Student: The target is a bacterial CoA-binding domain-containing protein.

Target sequence: MRVTKTEKEILSKYKTVAVVGASPDPERHSNAVMAYLIASGYKVIPINPTVESVLGRKTYPDLPSVPEKIEVVDVFRASDKVMPTVDEAIGIGAKVVWFQEGVINEEAAEKARQAGLIVIMDKCIAKAHAAFTGATH

Starting nanobody: QVQLVESGGGLVQAGGSLRLSCAASGSVYNIIKNGWYRQAPGKQRELVAAIRLFGGDKYADSVKGRFTLSRDNAKNTVYLQMNSLKPEDTAVYYCNVQLLKSYWGQGTQVTVSS

Backbone model:
């Protein structure tokens, strides 16, 4: 997997990641990615309207309800359902919207870019981090 | 809680082989990294080999081509096949399982005589 200069900069610079579509089910990719990010030293905030906690972290139903500054919004949602998440990410002043593997929406990505956010699309943030830091794992 | 049971260490002549095993039990969810570290007297602990959930498997340069790591998912057990052993491989070998935090075995001694 190739990691771009932009991805390296994001992973080095930002420390607070909201995982939209976080799941308590350990067989879900969002659970594994969240566990990886926690173990890698990121502050990780799960976004899920239906559960109270994920991996020992208090969940929030949406991005605006989080009482802390979110730098990176990591998105595990169906491609046709990401626009509301992008709108929320813009509204809370996030720096990055990161669409996970299989999440592709050019209209939503363009809206985020026009609002000044960096967009990563169709990539796993955990795989990018592992490739970026492979010598230290 | 995670418990690790290591086995397979011992004394072997240079050029010989050993197979280490590490069985993990307990709450073993989302294993991010599972493998082996070693520590020789007077040296820092170093990574030997690890299977990683993300980013692929990793081997120390000094063991590439001689050591092979494998995993039995049904048993939550990793194996380290160590071939063409050298006196420089003499160390205590520690099993490591990384979830949200790292868990370590008590260590197993590997001694390679000339």
């Amino acid at each position: 997997m190739r990691v771009t200069k932009t991805e390296k900069e994001i992973l080095s610079k930002y420390k607070t990641v909201a995982v939209v579509g976080a799941s308590p089910d350990p067989e879900r990719h969002s659970n594994a990615v969240m566990a990886y990010l926690i173990a890698s030293g990121y502050k990780v905030i799960p976004i899920n309207p239906t559960v109270e906690s994920v991996l020992g972290r208090k969940t929030y139903p949406d991005l605006p309800s989080v009482p802390e500054k979110i730098e990176v919004v990591d998105v595990f949602r169906a491609s046709d359902k990401v626009m509301p998440t992008v709108d929320e990410a813009i509204g809370i002043g996030a720096k990055v919207v990161w669409f996970q593997e299989g999440v592709i929406n050019e209209e939503a990505a363009e809206k985020a870019r026009q609002a000044g956010l960096i967009v990563i699309m169709d990539k796993c943030i955990a795989k990018a981090h592992a490739a970026f830091t492979g010598a230290t794992h | 809680q995670v418990q690790l049971v290591e086995s397979g260490g011992g004394l072997v002549q240079a050029g010989g082989s050993l197979r280490l095993s590490c069985a993990a039990s307990g709450s073993v969810y989302n294993i991010i990294k599972n493998g082996w570290y070693r520590q020789a007297p007077g040296k820092q602990r170093e990574l030997v080999a690890a299977i990683r959930l993300f980013g692929g498997d990793k081997y120390a340069d000094s063991v590439k081509g001689r050591f092979t790591l494998s995993r039995d998912n049904a048993k939550n057990t990793v194996y380290l096949q160590m071939n063409s052993l050298k006196p420089e491989d003499t160390a205590v070998y520690y099993c490591n399982v990384q979830l949200l935090k790292s868990y370590w075995g008590q260590g197993t001694q590997v001694t390679v005589s000339s």

Tutor: All the structures and binding effects we discuss come from computation, not measurement.

Student: Suppose the nanobody gets p.Phe54Val. What happens to binding?

Tutor: Predicted binding drops sharply. Phe54, in CDR2, nestles against target Ala32, Val33, Tyr36, Ala126 and Lys127, a largely nonpolar helical patch. With valine, no reliable complex emerges. Valine is hydrophobic too, but probably too short to replace the ring. The starting design remains our reference, the best so far.

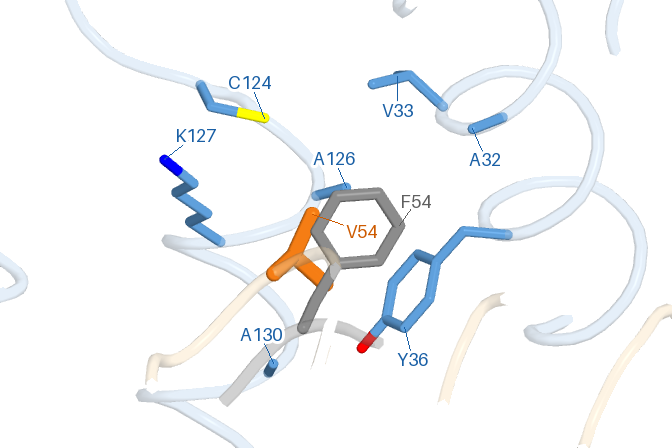
The p.Phe54Val site, with the old side chain gray, the new one orange, and target residues including Val33, Tyr36 and Ala126 blue. Only one of the repeated predictions is pictured each time, with dashes for its possible hydrogen bonds; the text counts only contacts that most of the models share.

Student: Is p.Phe54Arg anything to worry about?

Tutor: Yes, binding is predicted to worsen greatly. The nanobody again has no dependable placement. Arginine has the length that valine lacks, but its flexible, charged side chain is probably a poor substitute for a nonpolar ring beside target Val33 and Tyr36. Phe54 stays.

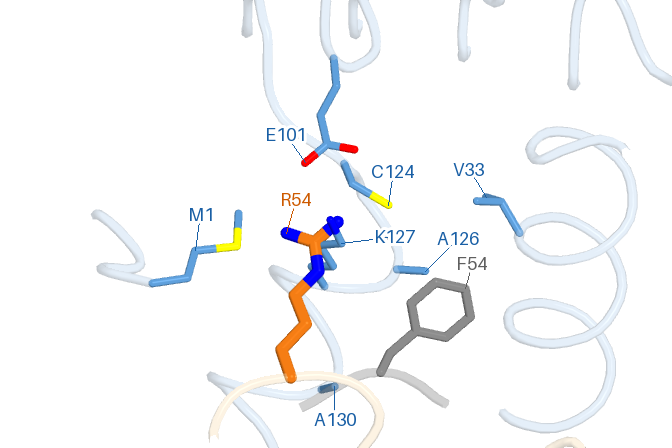
The p.Phe54Arg variant laid onto the reference pose, with target Val33, Glu101, Cys124 and Lys127.

Student: Should p.Val28Thr + p.Lys33Ser + p.Lys58Glu go into affinity maturation?

Tutor: They are optional, since predicted binding is about the same. In CDR1, position 28 has no consistent contact before or after, and Ser33 gives up the lysine's packing against target His137. In CDR2, Lys58 only grazes target Gly134, and Glu58 loses that touch. These contacts seem dispensable here, but with no gain the reference stands.

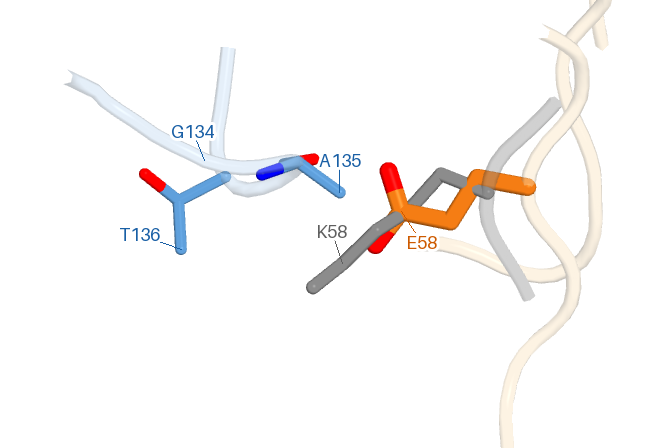
The p.Lys58Glu site beside target Gly134, Ala135 and Thr136.

Student: With p.Leu100Ile, is binding tightened or loosened?

Tutor: Greatly loosened, according to the prediction. Leu100, in CDR3, rests against Ala35 and Ile38 on a target helix, whereas the isoleucine variant finds no convincing fit. The two side chains share size and greasiness, but isoleucine branches closer to the backbone, so shape appears to matter. We keep leucine.

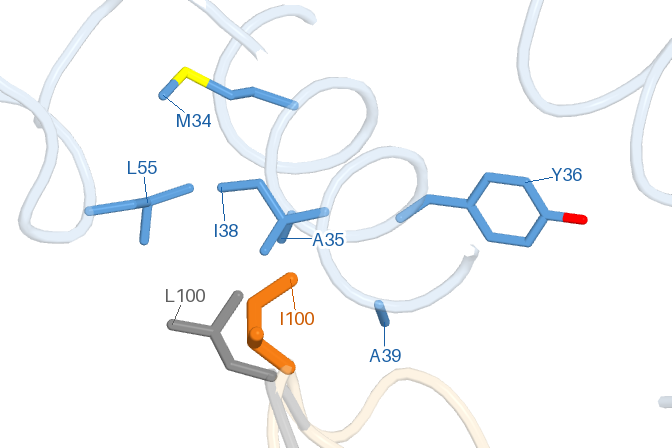
The p.Leu100Ile variant overlaid on the reference pose, near target Ala35, Ile38 and Leu55.

Student: What is the verdict on p.Leu99Val?

Tutor: Strongly detrimental to predicted binding, so it is dropped. Leu99 in CDR3 merely brushes target Ala39, yet the variant has no trustworthy bound structure. That faint contact does not explain the loss. Perhaps valine alters the loop that presents neighbouring Leu100.

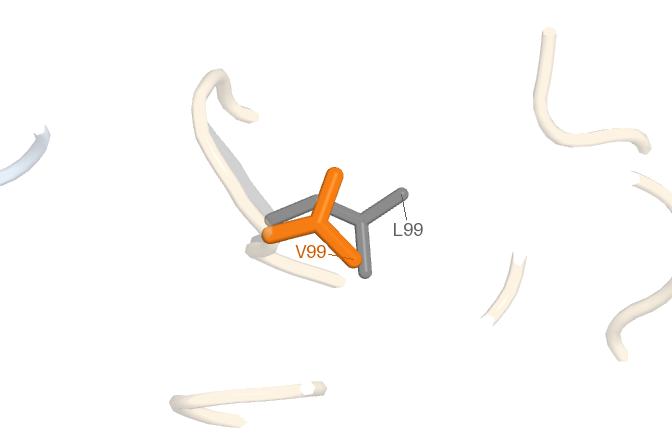
The p.Leu99Val site, with no target residue close enough to draw.

Student: Is binding lost with p.Asn30Ser?

Tutor: No, it is predicted to improve. Asn30 in CDR1 hydrogen-bonds to target Asn31 and lies against Ala35. Serine instead bonds to the backbone of target Pro26 and meets Ala32. Elsewhere, binder Tyr29 picks up target Leu55, and binder Phe54 adds target Cys124. The shorter side chain may let the nanobody settle more snugly. This becomes the reference.

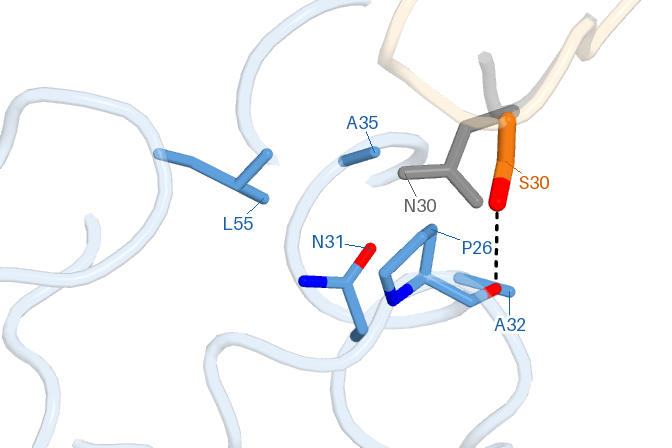
The p.Asn30Ser site among target Pro26, Asn31, Ala32 and Ala35.

Student: What happens if we introduce p.Ser30Pro + p.Lys33Ser?

Tutor: Computed binding increases, and both changes enter the reference. Pro30 trades the hydrogen bond to target Pro26 for nonpolar contact with target Ala35. Binder position 33 has no stable contact with either side chain in this setting. Proline may suit the small hydrophobic surface and stiffen CDR1, but this step cannot divide the credit between the changes.

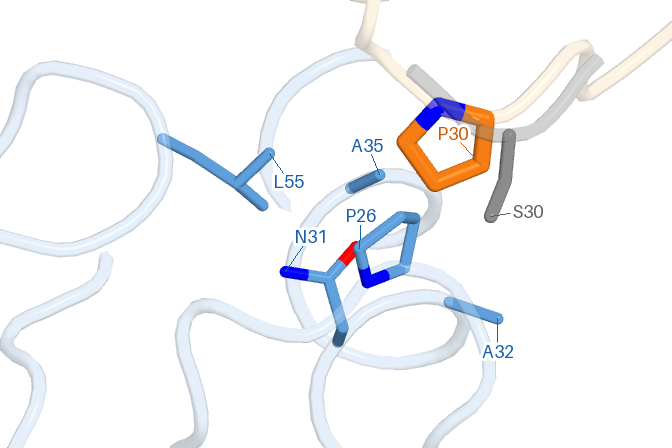
The p.Ser30Pro site with target Pro26, Ala32 and Ala35.

Student: Need I have any concern about p.Arg52Glu + p.Leu100Trp?

Tutor: Yes, binding is expected to be much weaker. Arg52 in CDR2 has no regular partner in this reference, and glutamate only skims target Thr136. Trp100 keeps the contacts with target Ala35 and Ile38 and adds Leu55, while binder Pro30 shifts from target Ala35 to Pro26. The bulky ring might displace CDR1, or the charge reversal might be costly. An added contact is no guarantee of a better fit, and neither change is kept.

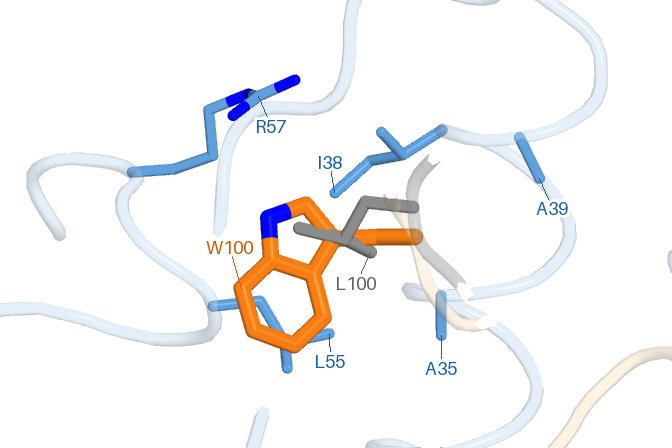
The p.Leu100Trp site facing target Ala35, Ile38 and Leu55.

Student: Does p.Ile32Leu belong in a maturation round?

Tutor: It is optional, as modelled binding seems unaffected. Either side chain at this CDR1 position lies against target Ala35 and Tyr36. Binder Ser33 gains a hydrogen bond to the backbone of target Thr136 and contact with His137, and binder Tyr37 also bonds to Thr136. However, binder Gln98 leaves target Ala39. The rearrangement brings no clear benefit, so the reference retains isoleucine.

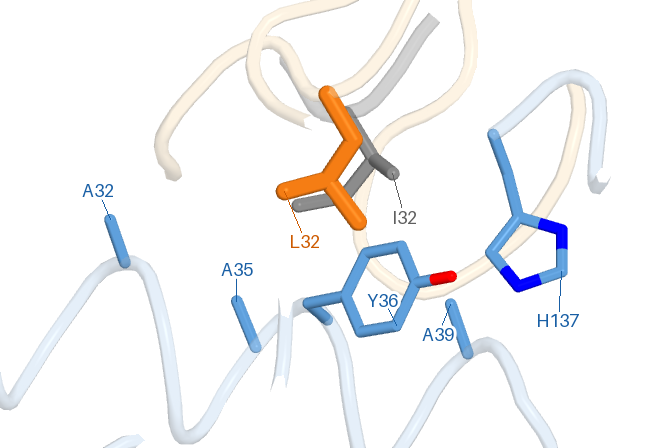
The p.Ile32Leu site near target Ala35, Tyr36 and His137.

Student: Does p.Tyr29Phe + p.Ile32Leu + p.Leu53Ile tighten or loosen binding?

Tutor: It loosens predicted binding severely, leaving no credible complex, and is set aside. In the reference, Tyr29 in CDR1 contacts target Leu55, Ile32 contacts target Ala35 and Tyr36, and Leu53 in CDR2 just reaches target Ala32. Since p.Ile32Leu alone is tolerated, suspicion falls on the lost tyrosine hydroxyl, the altered branching next to binder Phe54, or the combination.

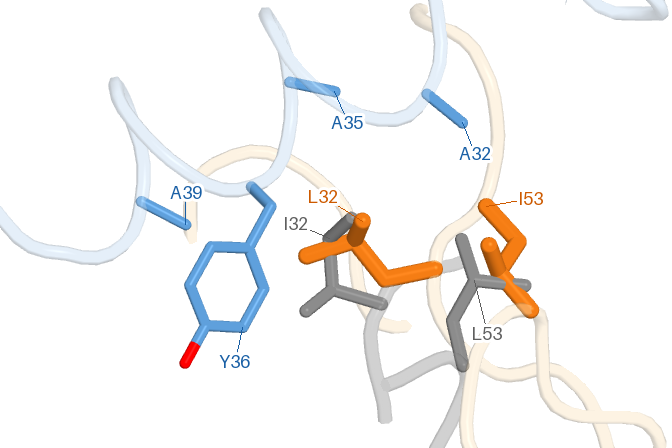
The p.Ile32Leu and p.Leu53Ile sites with target Ala32, Ala35 and Tyr36.

Student: Your verdict on p.Tyr29Met + p.Ile32Leu + p.Gly55Ala?

Tutor: Beneficial in the prediction, making this the new reference. Met29 gives up target Leu55 and only grazes Pro26. Ala55 in CDR2, like the glycine before it, hardly meets target Ala130. Leu32 holds target Ala35 and Tyr36 and adds His137. Binder Ser33 bonds to the backbone of target Thr136 and leans on His137, while binder Gln98 moves from target Ala39 to His137.

Engaging this tail of the target may help. Yet p.Ile32Leu alone makes some of those contacts without a gain, so the credit belongs to the set.

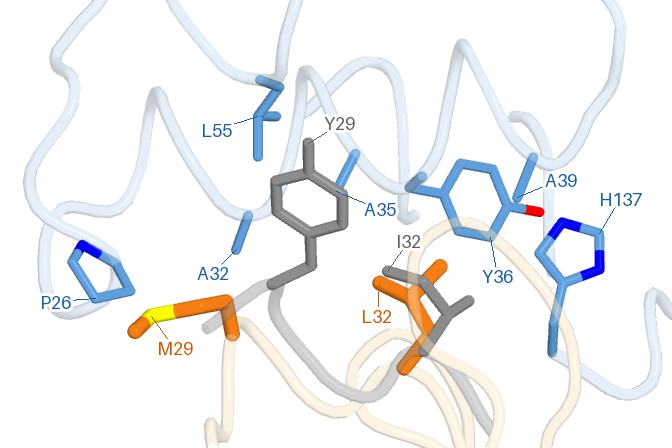
The p.Ile32Leu and p.Tyr29Met sites with target Pro26, Tyr36, Leu55 and His137.

Student: Do we lose binding with p.Ser33His + p.Phe54Thr + p.Leu100Phe?

Tutor: Yes, predicted binding declines steeply, and the reference stands. The changes replace the serine bonded to target Thr136, the ring beside target Val33 and Tyr36, and the leucine that now contacts target Ala35, Ile38 and Leu55. No dependable arrangement remains. Threonine may be too small, as valine seems to be, but any of the three could contribute.

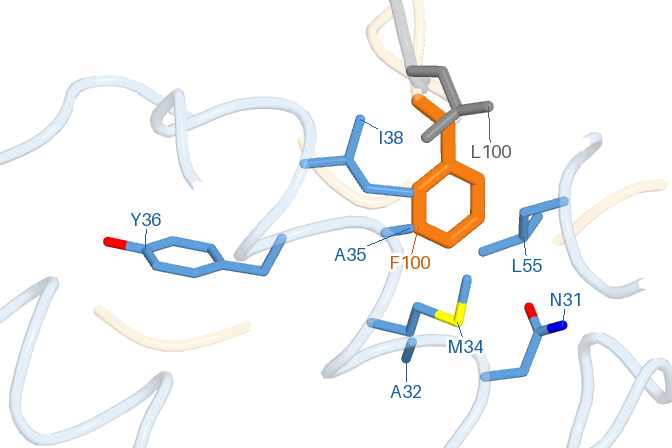
The p.Leu100Phe site superimposed on the reference pose, near target Ala35, Ile38 and Leu55.

Student: How does binding respond to p.Phe54Trp + p.Lys58Ser?

Tutor: It is computed to fall a long way, so neither is adopted. In the reference, Phe54 occupies its helical patch and Lys58 now rests against target Thr136. The variant cannot be placed with confidence. Tryptophan is aromatic but may be too large for the patch, although shortening the lysine could also matter.

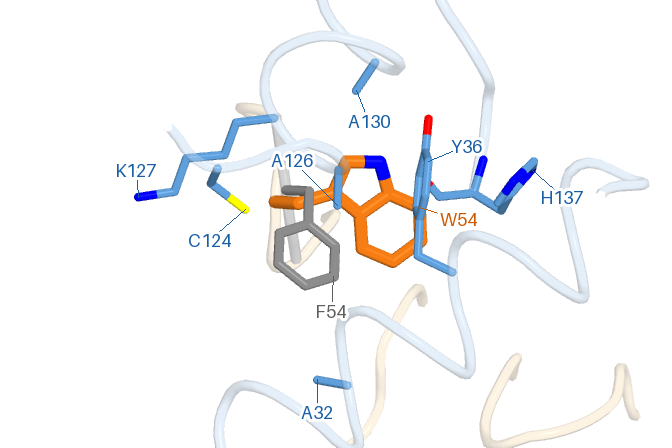
The p.Phe54Trp site laid onto the reference pose, among target Tyr36, Cys124, Ala126 and Lys127.

Student: Is there any reason for concern with p.Leu32Arg + p.Ala55Gly + p.Leu100His?

Tutor: Yes, binding is predicted to be far poorer, with no reliable docking. Leu32 and Leu100 both cover the target helix around Ala35, and charged or polar replacements probably suit that surface badly. Ala55 has only a glancing contact with target Ala130, though its reversal is not tested separately. The reference is unchanged.

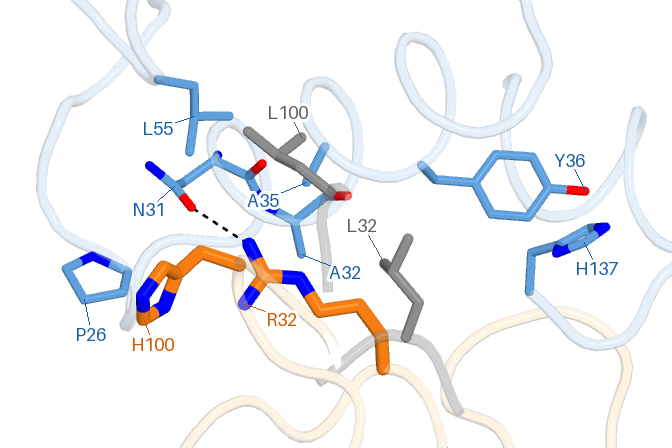
The p.Leu32Arg and p.Leu100His sites with target Ala35, Tyr36, Leu55 and His137.

Student: Should maturation include p.Ser33Arg + p.Phe54Tyr?

Tutor: No, the pair badly undermines modelled binding, and the bound arrangement becomes uncertain. Arginine may crowd the spot where Ser33 meets target Thr136 and His137. Tyrosine adds just a hydroxyl, but burying that near target Val33 and Ala126 could be costly without a hydrogen-bond partner. This step cannot separate those explanations.

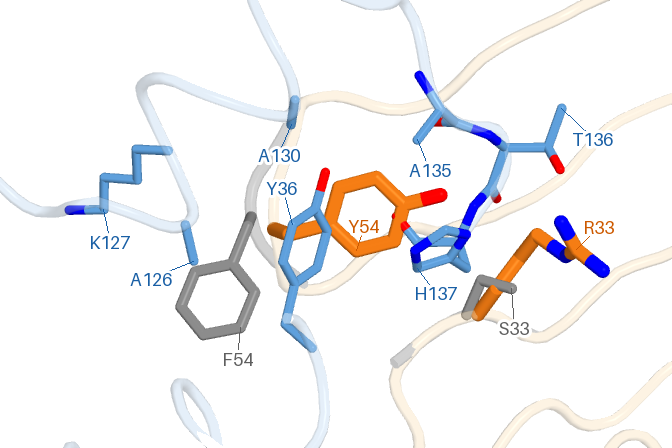
The p.Phe54Tyr and p.Ser33Arg sites overlaid on the reference pose, with target Tyr36, Ala126, Thr136 and His137.

Student: Is binding tighter or looser with p.Met29Phe + p.Pro30Asn + p.Arg52Lys?

Tutor: Looser, by the prediction. Phe29 settles against target Pro26. Asn30 keeps the contact that proline now has with target Ala32, touches Pro26, and hydrogen-bonds to both its backbone and target Asn31. However, Arg52 in this reference bonds to the backbone of target Ala135 and lies against Thr136, and lysine does neither. Binder Leu32 and Ser33 also lose their hold on the tail. Those losses may outweigh the gains, and we keep the reference.

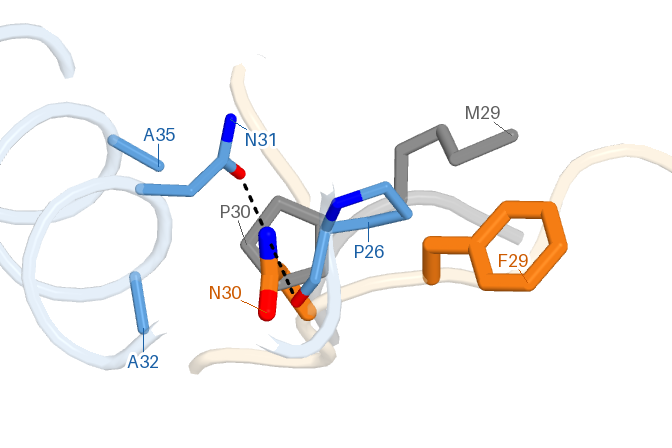
The p.Pro30Asn and p.Met29Phe sites beside target Pro26, Asn31 and Ala32.

Student: What is the verdict on p.Leu32Lys?

Tutor: Highly detrimental to expected binding, so leucine stays. Leu32 sits against target Ala35, Tyr36 and His137, while the lysine variant has no convincing placement. Isoleucine and leucine both fit here, which suggests that the difficulty is burying a charge.

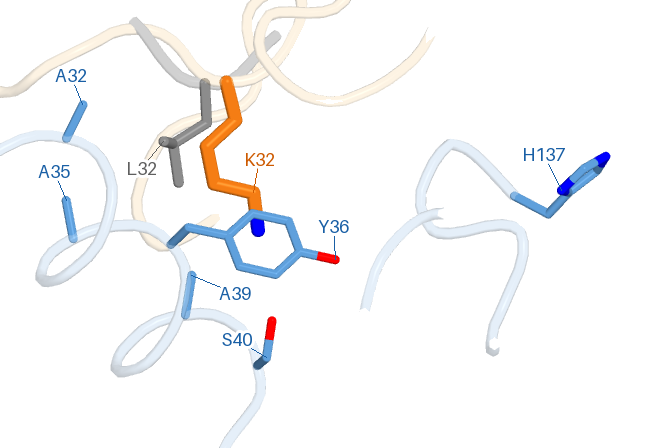
The p.Leu32Lys site with target Ala35, Tyr36 and His137.

Student: Which design comes out best overall?

Tutor: The one carrying p.Tyr29Met + p.Asn30Pro + p.Ile32Leu + p.Lys33Ser + p.Gly55Ala relative to the start. Its predicted binding is far better than the starting nanobody's, although confidence in the modelled interface is only moderate.

Its sequence: QVQLVESGGGLVQAGGSLRLSCAASGSVMPILSNGWYRQAPGKQRELVAAIRLFAGDKYADSVKGRFTLSRDNAKNTVYLQMNSLKPEDTAVYYCNVQLLKSYWGQGTQVTVSS

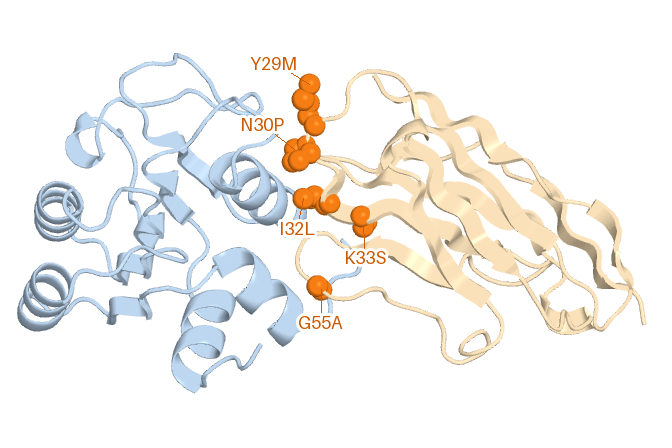
The whole final complex, with the target pale blue, the binder pale orange, and side chains that differ from the start as orange spheres.

Student: So what does this target want from a binder?

Tutor: The predictions favor closely fitted hydrophobic side chains against its helices. That means phenylalanine at binder position 54 for the patch around target Val33, Tyr36 and Ala126, leucine at 100 for target Ala35, Ile38 and Leu55, and leucine or isoleucine at 32 for target Ala35 and Tyr36. At binder position 30 they favor something compact: serine over asparagine, and then proline when paired with Ser33.

In the best design, binder Ser33 and Arg52 also hydrogen-bond to the backbone of the target's tail, with binder Lys58 and Gln98 packing alongside. These contacts vary between designs, so they are less certain requirements.

The predictions argue against shrinking or charging binder position 54, putting a charge at 32, or moving the branch point toward the backbone at 99 or 100. Larger rings at 54 and 100 and bulky residues at 33 also fare poorly, though they appear only in combinations. Above all, the predictions favor preserving the shapes of Phe54 and Leu100 while refining CDR1 beside them.